# Mutating an antibody Fv against a HicA family toxin

The target was a HicA family toxin from a type II toxin-antitoxin system of Oerskovia turbata. The site comprised mainly its C-terminal helix, acidic tail and N-terminus.

Target sequence: MVSEQKTKDVVKMLTRAGWYRGRTVGSHSTWKSADGSRSVTVPDGHKEISPGVYRKILKAMNQEEE

Starting Fv: VH: QVQLVQSGAEVKKPGSSVKVSCKASGGIFSRYNISWVRQAPGQGLEWMGGIILRRGTINYAQKFQGRVTITADESTSTAYMELSSLRSEDTAVYYCARWTNSEPEEIFWGQGTLVTVSS VL: DIVMTQSPDSLAVSLGERATINCKSSQSIKSPLTGVNYLAWYQQKPGQPPKLLIYWNSFRNSGVPDRFSGSGSGTDFTLTISSLQAEDVAVYYCQQNLNGRSTFGQGTKVEIK

Structure prediction before any mutation:
């Protein structure tokens, strides 16, 4: 099934889709959609992103495709 | 909480039309997509078309283009599918399904509507 | 329309053995934003609407047993039931859902040998 994702790949995916990093607290940053209307917390200070967090990021991004 | 209730079974003659309703309860109707899927007896699932309510976009499967009309009434939270020029091979159970891209796991199906086309 | 082709049309598998169903899309079904494949797997038993098992090719829906998994690359996708149970006797469908347009595979009937 879905496994842990490399953080660099998730960050690249977000950046290519026009999302940008906002406030950082510790190893976590709030990422926002291009228009600022959506956000998701990403543990971008870690080497890998858990499957559960990855799913949340994908859900947030898919709201833009709707 | 989420419920899709379809109109009752119908018996139709070849050449006529049928209009099936799908009333949604629970959630905000205009935030969802409604797909129409049919299944002939002993056969597979066949997507007929759908409506993206937030955008007002309607898509039809190529096979049904020209025979199917999908509409929705937001005031009653009801979607409709009308199939014209009915043939015996249109005998099937017709389903509506409510879904979104952002919540793919939150798909809900209506109970199905049997349409029988017989001469 | 994107054609989804399943194989085999039917298969019989002994209890506790692996069942493998293949699904091929006629073209890419990847999201342009995320790169995930818009591929779902459904289970259908007689007299019931379809039940979603797998979405985005590899994400198992809530309440679906761990023996169900989805995998694949490019246009070739696979549903695997690692240890077939009696309650898994059903017809299975793959479905693509790219750009608000959908198509189903023709279905695969799974039976106990």
């Amino acid at each position: 099934m879905v496994s842990e994702q490399k953080t660099k790949d998730v960050v690249k995916m977000l950046t290519r889709a026009g999302w940008y990093r906002g406030r950082t607290v510790g190893s976590h940053s709030t990422w926002k959609s291009a228009d600022g209307s959506r956000s998701v917390t990403v543990p971008d200070g870690h080497k890998e992103i858990s499957p559960g967090v990855y799913r949340k990021i994908l859900k947030a991004m898919n709201q833009e495709e709707e | 909480q989420v419920q899709l209730v379809q109109s009752g079974a119908e018996v139709k003659k070849p050449g006529s039309s049928v209009k099936v309703s799908c009333k949604a309860s629970g959630g905000i109707f205009s935030r969802y997509n409604i797909s129409w899927v049919r299944q002939a007896p002993g056969q597979g699932l066949e997507w007929m078309g759908g409506i993206i309510l937030r955008r007002g976009t309607i898509n039809y499967a190529q096979k049904f283009q020209g025979r199917v009309t999908i509409t929705a009434d937001e005031s009653t939270s009801t979607a409709y599918m009308e199939l014209s020029s009915l043939r015996s091979e249109d005998t099937a159970v017709y389903y509506c399904a409510r879904w979104t891209n952002s919540e793919p796991e939150e798909i809900f199906w209506g109970q199905g509507t049997l349409v029988t086309v017989s001469s | 329309d994107i054609v989804m082709t399943q194989s085999p049309d039917s298969l019989a598998v002994s209890l506790g053995e692996r069942a493998t169903i293949n699904c091929k899309s006629s073209q890419s079904i990847k999201s342009p934003l995320t790169g995930v494949n818009y591929l779902a797997w459904y289970q259908q038993k007689p007299g019931q609407p379809p039940k979603l098992l797998i979405y985005w090719n590899s994400f198992r829906n809530s309440g679906v047993p761990d023996r169900f998994s989805g995998s694949g690359s490019g246009t070739d996708f696979t549903l695997t039931i690692s240890s077939l149970q009696a309650e898994d006797v059903a017809v299975y469908y793959c479905q693509q859902n790219l750009n608000g347009r959908s198509t189903f595979g023709q279905g695969t009937k799974v039976e106990i040998k």

Every structure and binding outcome here was computed, not measured. H: and L: mark the binder's heavy and light chains, and unprefixed residues are the target's. Numbering is sequential along each chain. Each variant was built from and compared with the reference, the best design so far.

## 1. H:Asn101 and L:Tyr38

The mutations were H:asparagine 101 to histidine in CDR-H3 and L:tyrosine 38 to phenylalanine in CDR-L1. The asparagine had contacted Glu66, while the tyrosine hydrogen-bonded to Asn62 and Glu65.

This variant was a keeper, predicted to bind better, and became the reference. H:His101 kept a backbone hydrogen bond to Glu66 and added packing on Glu65, while L:Phe38 lay against Asn62 and Glu65. Broader packing may have outweighed the lost hydroxyl.

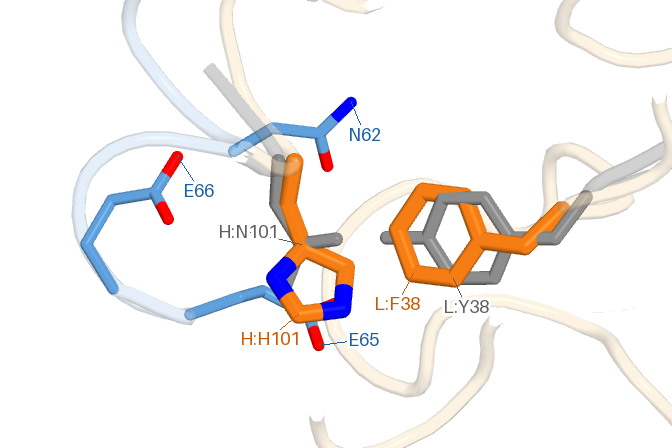
H:His101 and L:Phe38 (orange) replace the old side chains (gray) near target Asn62, Glu65 and Glu66 (blue). The close-ups each come from a single predicted structure, whose polar contacts are dashed; the text counts only contacts that most of the models share.

## 2. H:Thr100 and H:Ser102

This variant changed H:threonine 100 to tryptophan and H:serine 102 to aspartate. Both had contacted Glu66, the serine through hydrogen bonds.

Modeling suggested a large loss of affinity. H:Trp100 found no stable partner, and H:Asp102 let go of Glu66. Bulk or repulsion from the acidic tail could have been responsible.

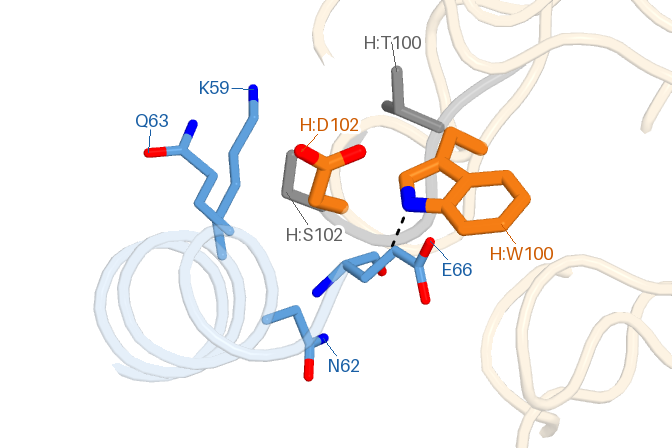
H:Trp100 and H:Asp102 with Lys59, Asn62, Gln63 and Glu66.

## 3. H:Thr100, L:Leu33, L:Ser58 and L:Phe59

H:threonine 100 to phenylalanine and L:leucine 33 to serine altered tail contacts. In CDR-L2, L:serine 58 to glycine changed Val2's backbone partner, and L:phenylalanine 59 to valine replaced a ring touching Val2, Tyr54, Arg55 and Leu58.

The predicted interaction suffered badly. No reliable pose emerged, so lost aromatic packing was only one possible cause.

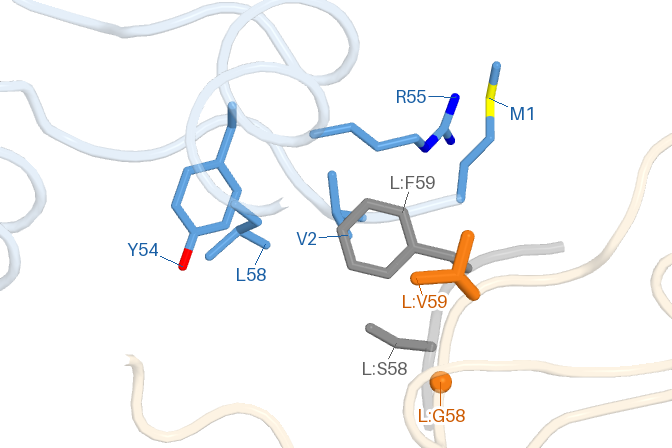
L:Gly58 and L:Val59 with Val2, Tyr54, Arg55 and Leu58.

## 4. H:Asn33 and L:Phe38

H:asparagine 33 to serine changed a CDR-H1 residue grazing Glu66, and L:phenylalanine 38 to tyrosine restored the hydroxyl beside Asn62 and Glu65.

The computed verdict was unfavorable. Tyrosine regained its hydrogen bonds, but H:Ser33 made no lasting contact and L:Pro32 left Glu65. These small shifts did not clearly explain the loss.

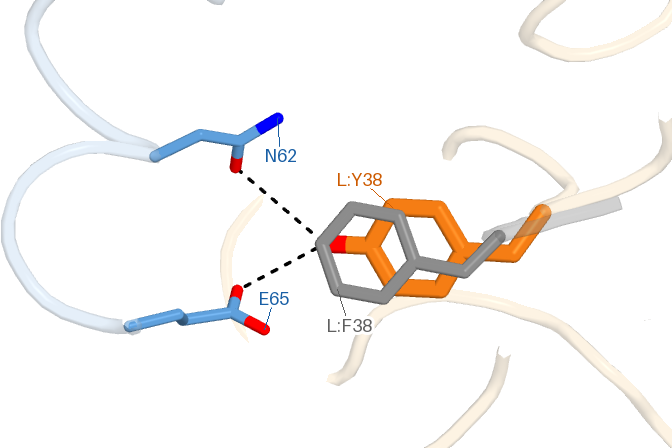
The restored L:Tyr38 with Asn62 and Glu65.

## 5. H:Arg54 and H:Ser102

H:arginine 54 to tyrosine removed a CDR-H2 charge near the similarly charged Arg38. H:serine 102 to threonine added a methyl beside Asn62, Gln63 and Glu66.

This was a large downgrade to predicted binding. Although H:Tyr54 engaged Glu66, H:Thr102 lost Asn62 and the side-chain hydrogen bond to Glu66, perhaps because branching fitted poorly.

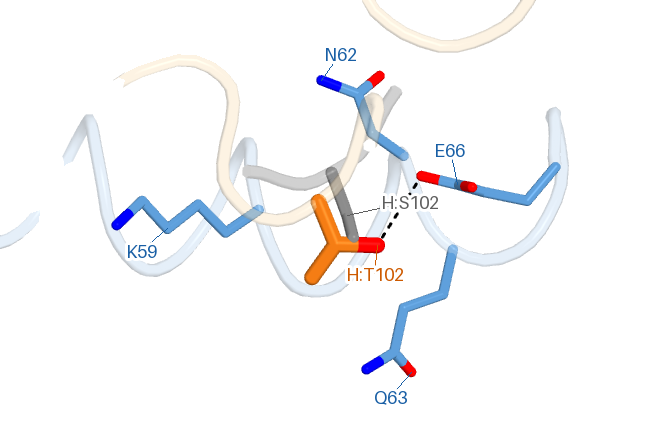
The H:Thr102 mutation with Asn62, Gln63 and Glu66.

## 6. L:Ser31 and L:Phe38

L:serine 31 to asparagine replaced a hydrogen-bond partner of Glu65, while L:phenylalanine 38 to tyrosine altered the ring against Asn62 and Glu65.

The prediction was essentially no gain, no loss, and the reference stayed. Both positions lost Glu65, but L:Tyr38 hydrogen-bonded to Asn62, L:Trp56 packed on it, and L:Leu33 reached Ala17, possibly compensating.

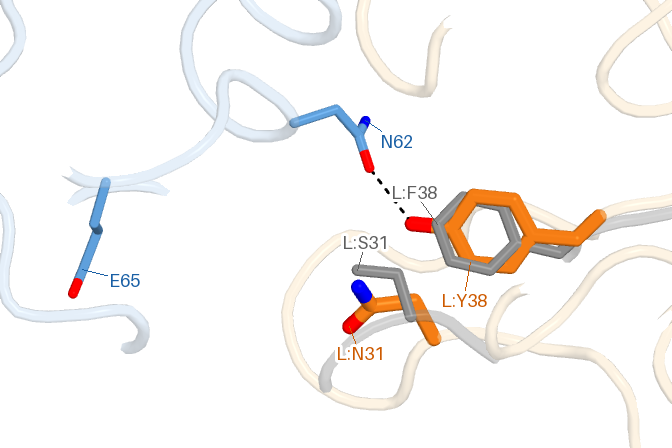
L:Asn31 and L:Tyr38 with Asn62 and Glu65.

## 7. H:Asn33, L:Pro32, L:Val36 and L:Arg60

The mutations were H:asparagine 33 to aspartate, L:proline 32 to tyrosine, L:valine 36 to histidine and L:arginine 60 to lysine. The originals had respectively grazed Glu66 and touched Glu65, Leu58 and Met1.

Modeling suggested much weaker affinity and gave no dependable pose. A polar histidine may have suited Leu58 poorly.

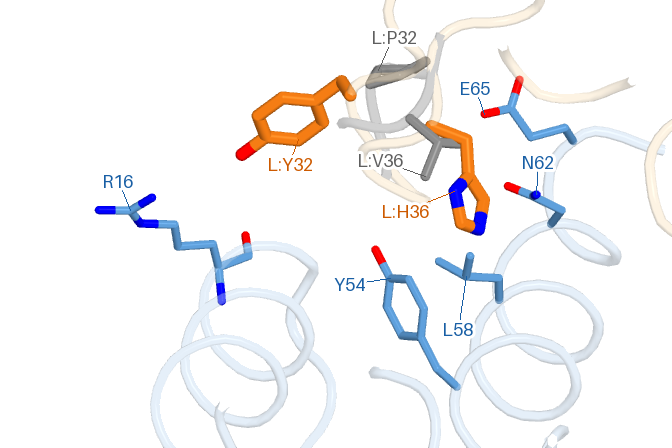
L:Tyr32 and L:His36, overlaid on the reference pose, with Leu58, Asn62 and Glu65.

## 8. H:Thr100, L:Leu33, L:Ser58 and L:Phe59

H:threonine 100 to asparagine and L:leucine 33 to glycine changed tail contacts. L:serine 58 to valine and L:phenylalanine 59 to methionine changed residues touching Val2, the latter also touching the helix.

The modeled interaction suffered severely. Without a trustworthy pose, contacts could not explain why.

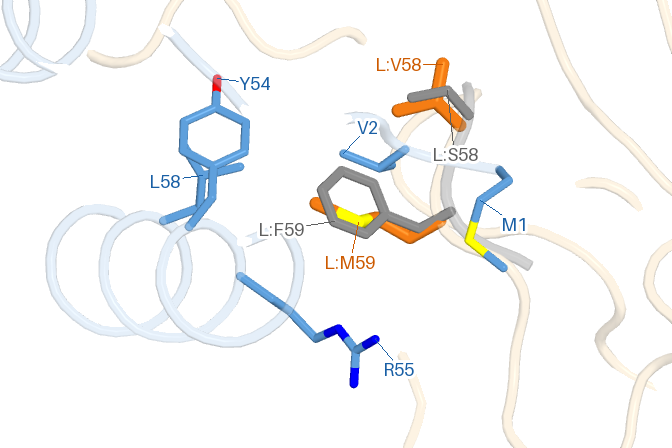
L:Val58 and L:Met59 with Val2, Tyr54, Arg55 and Leu58.

## 9. H:Asn33, H:Arg54, H:Thr100 and H:Glu103

H:asparagine 33 to threonine and H:threonine 100 to aspartate altered neighbors of Glu66. They accompanied H:arginine 54 to leucine, near Arg38, and H:glutamate 103 to arginine, at a position grazing Lys59.

The computed verdict was strongly unfavorable. Only H:Arg103 still brushed the target, and the unchanged H:Arg55 lost Glu66. More negative charge near the tail may have loosened it.

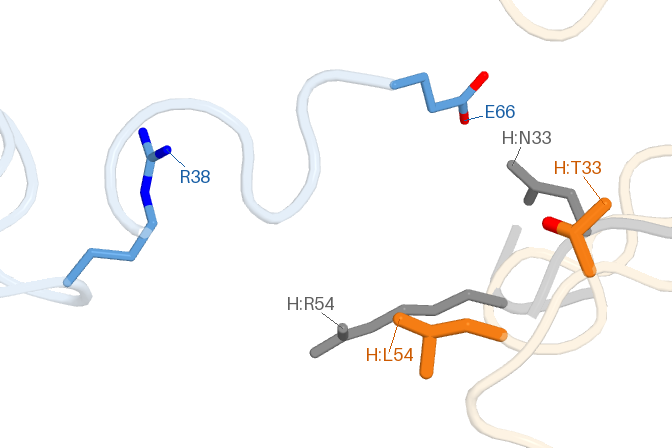
H:Thr33 and H:Leu54 with Arg38 and Glu66.

## 10. H:Asn33, H:Arg55, H:Ser102 and L:Val36

H:asparagine 33 to glycine, H:arginine 55 to serine and H:serine 102 to threonine all changed Glu66 contacts. L:valine 36 to alanine shortened a side chain against Leu58.

This was a major predicted downgrade, with the pose unresolved. A weaker hold on the tail was one plausible reason.

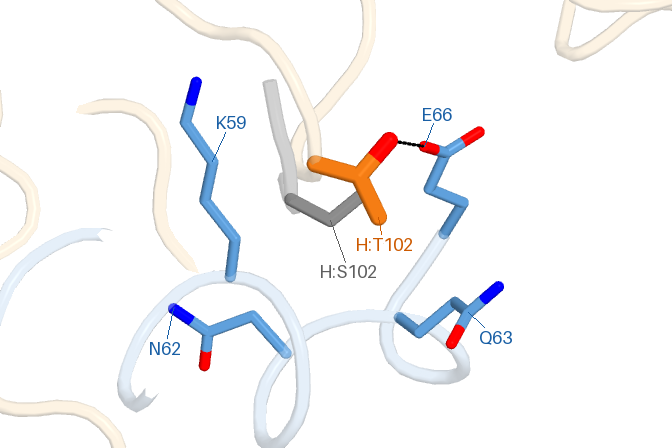
The H:Thr102 mutation with Lys59, Asn62, Gln63 and Glu66.

## 11. L:Ser58 and L:Phe59

L:serine 58 to proline changed Val2's backbone partner, and L:phenylalanine 59 to tyrosine extended the ring between Val2 and the helix.

This variant was dropped, predicted to bind far worse. Proline, which lacks an amide hydrogen, lost the backbone bond, and L:Tyr59 lost Tyr54 and Leu58. Either could have unseated CDR-L2.

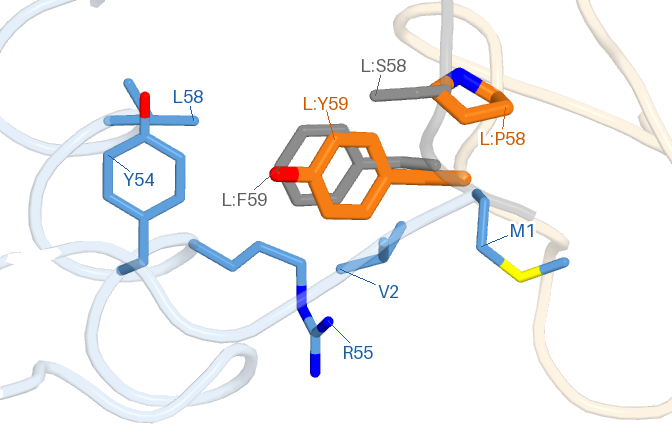
L:Pro58 and L:Tyr59 with Met1, Val2, Tyr54, Arg55 and Leu58.

## 12. L:Phe38 and L:Tyr55

L:phenylalanine 38 to isoleucine removed the ring against Asn62 and Glu65. L:tyrosine 55 to glutamine replaced a framework residue hydrogen-bonded to the target's Arg55.

Modeling suggested sharply reduced affinity. L:Ile38 disengaged, L:Gln55 only skimmed Arg55, and CDR-H3 lost backbone bonds to Glu66, suggesting a disturbance spanning both chains.

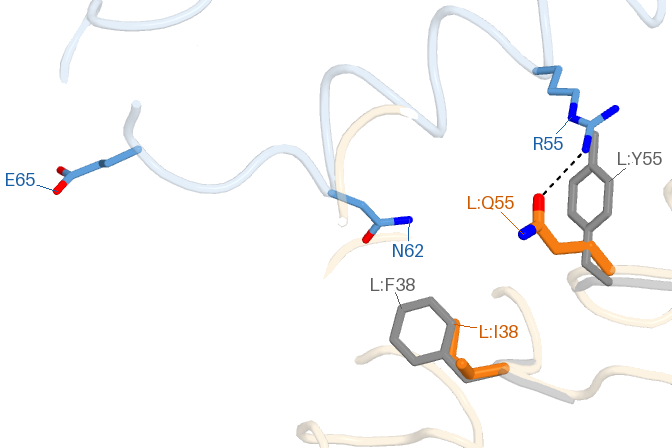
L:Ile38 and L:Gln55 with Arg55, Asn62 and Glu65.

## 13. H:Glu105, L:Leu33, L:Phe38 and L:Phe59

H:glutamate 105 to aspartate shortened the salt-bridge partner of Arg55 and Lys59. L:leucine 33 to arginine and L:phenylalanine 38 to lysine changed tail contacts, and L:phenylalanine 59 to tyrosine altered the ring against the helix.

The predicted interaction suffered greatly. H:Asp105 kept its bridges, while L:Arg33 paired with Glu64 and L:Lys38 with Glu65. However, L:Tyr59 again lost Tyr54 and Leu58, which may have mattered more.

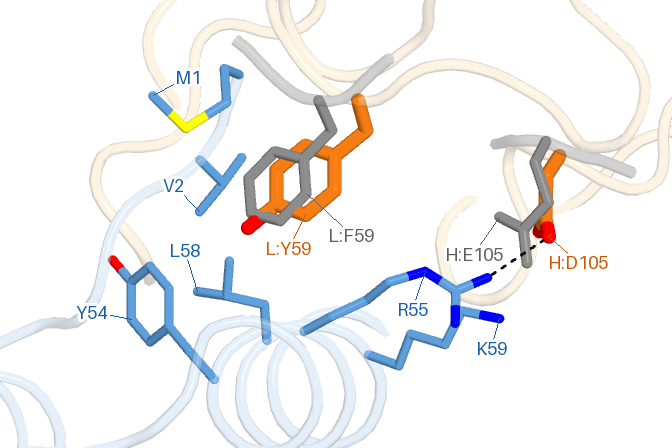
H:Asp105 and L:Tyr59 with Tyr54, Arg55, Leu58 and Lys59.

## 14. H:His101, H:Glu105, L:Phe38 and L:Asn97

H:histidine 101 to asparagine and L:phenylalanine 38 to lysine changed tail contacts. H:glutamate 105 to aspartate altered the partner of Arg55 and Lys59, and L:asparagine 97 to aspartate a noncontacting CDR-L3 position.

The computed verdict was heavily unfavorable. H:Asn101 lost Glu66, H:Asp105 lost Arg55, and neither new light-chain residue engaged, suggesting a generally looser grip.

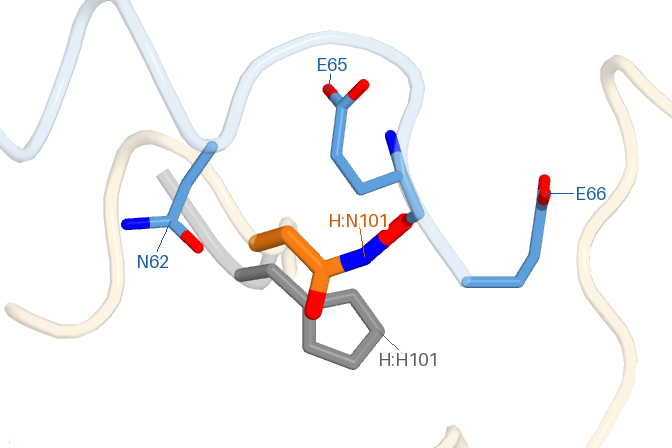
The restored H:Asn101 with Asn62, Glu65 and Glu66.

## 15. H:Thr100, L:Thr34, L:Trp56 and L:Phe59

H:threonine 100 to glycine removed a side chain touching Glu66. L:threonine 34 to valine, L:tryptophan 56 to leucine and L:phenylalanine 59 to methionine changed residues surrounding Leu58.

This was a steep downgrade to modeled binding. The pose was uncertain, though removing both aromatics may have undermined helix packing.

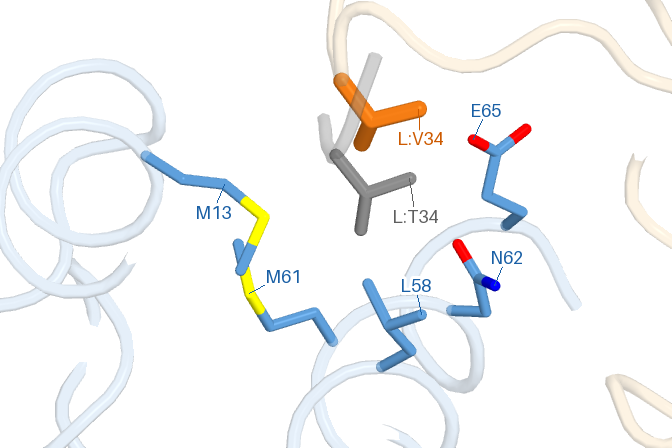
The L:Val34 mutation with Met13, Leu58 and Met61.

## 16. L:Phe38 and L:Ser58

L:phenylalanine 38 to lysine replaced the ring against Asn62 and Glu65, and L:serine 58 to alanine changed Val2's backbone partner.

This variant was a keeper, predicted to bind better, and became the reference. L:Lys38 formed a salt bridge with Glu65, which also gained a hydrogen bond from H:His101. Charge pairing plausibly outweighed losing the Val2 bond and some CDR-L1 contacts, although neither mutation was tested alone.

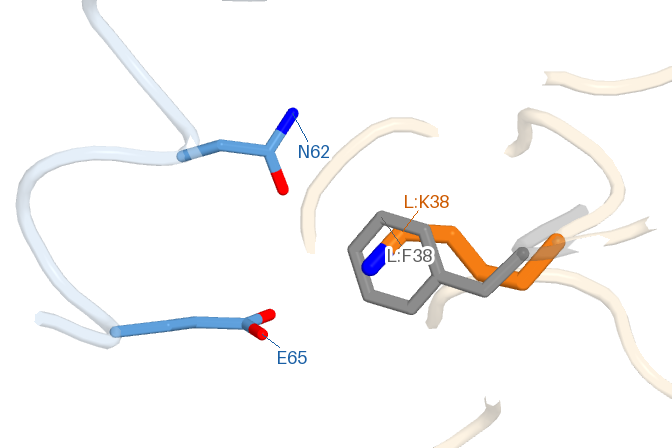
The L:Lys38 mutation with Asn62 and Glu65.

## 17. H:His101 and H:Glu103

H:histidine 101 to arginine replaced a partner of Glu65 and Glu66, and H:glutamate 103 to tryptophan replaced a residue then salt-bridged to Lys59.

Modeling suggested a large affinity loss. H:Arg101 left both glutamates for Asn62, and H:Trp103 merely packed on Lys59. Added positive charge apparently could not replace those specific pairings.

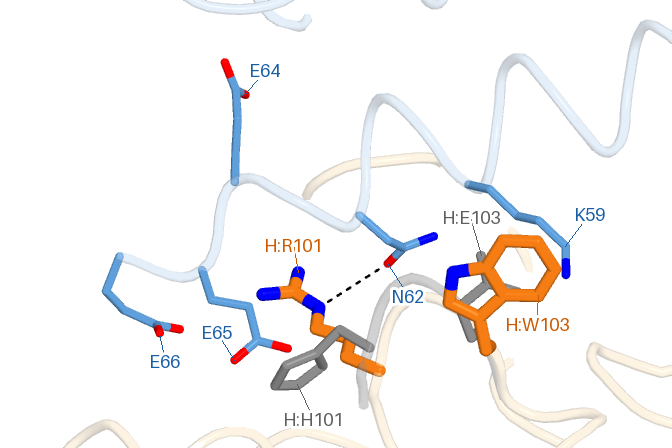
H:Arg101 and H:Trp103 with Lys59, Asn62, Glu65 and Glu66.

## 18. H:Arg31, H:Ile52, L:Pro32 and L:Gly35

The mutations were H:arginine 31 to asparagine, H:isoleucine 52 to leucine, L:proline 32 to serine and L:glycine 35 to glutamine. None of the originals consistently touched the target in the reference.

The predicted interaction benefited, and all four were kept. L:Gln35 brushed Arg16, and H:Arg55 gained a hydrogen bond to the Glu65 backbone. Direct contacts explained little, so the effect may have been indirect.

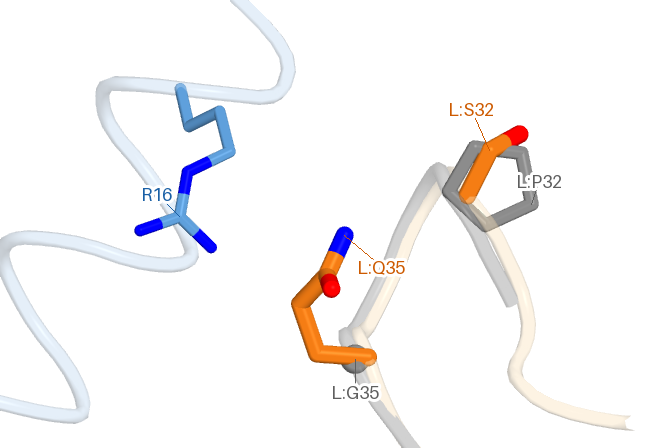
L:Ser32 and L:Gln35 with Arg16.

## What the predictions favored

Variant 18 was best overall, predicted to bind far better than the start, with a confidently modeled interface. It combined its own mutations with H:His101, L:Lys38 and L:Ala58.

Final Fv: VH: QVQLVQSGAEVKKPGSSVKVSCKASGGIFSNYNISWVRQAPGQGLEWMGGILLRRGTINYAQKFQGRVTITADESTSTAYMELSSLRSEDTAVYYCARWTHSEPEEIFWGQGTLVTVSS VL: DIVMTQSPDSLAVSLGERATINCKSSQSIKSSLTQVNKLAWYQQKPGQPPKLLIYWNAFRNSGVPDRFSGSGSGTDFTLTISSLQAEDVAVYYCQQNLNGRSTFGQGTKVEIK

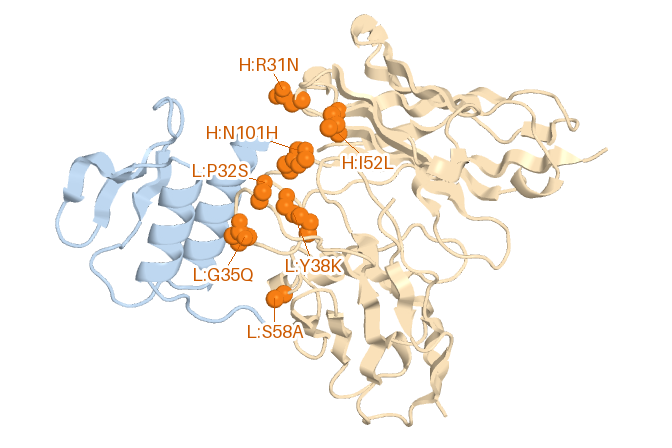
The final complex, with the target pale blue, the binder pale orange and mutated side chains as orange spheres.

At the acidic tail, the predictions favored well-placed hydrogen-bond donors: H:Arg55 along the backbone, with H:His101 and a small H:Ser102 at Glu66. Lysine suited L:38 in some combinations, bridging to Glu65 or, in the final model, hydrogen-bonding to Asn62.

Along the helix, they favored aromatic L:Trp56 and L:Phe59 and compact L:Thr34 and L:Val36 around Leu58, plus acidic H:Glu105 opposite Lys59. A small residue at L:58 suited the N-terminus.

The changes to avoid were replacing L:Phe59, even with tyrosine, replacing H:Thr100, and putting a branched or acidic residue at H:102. All accompanied large predicted losses, though always alongside other mutations.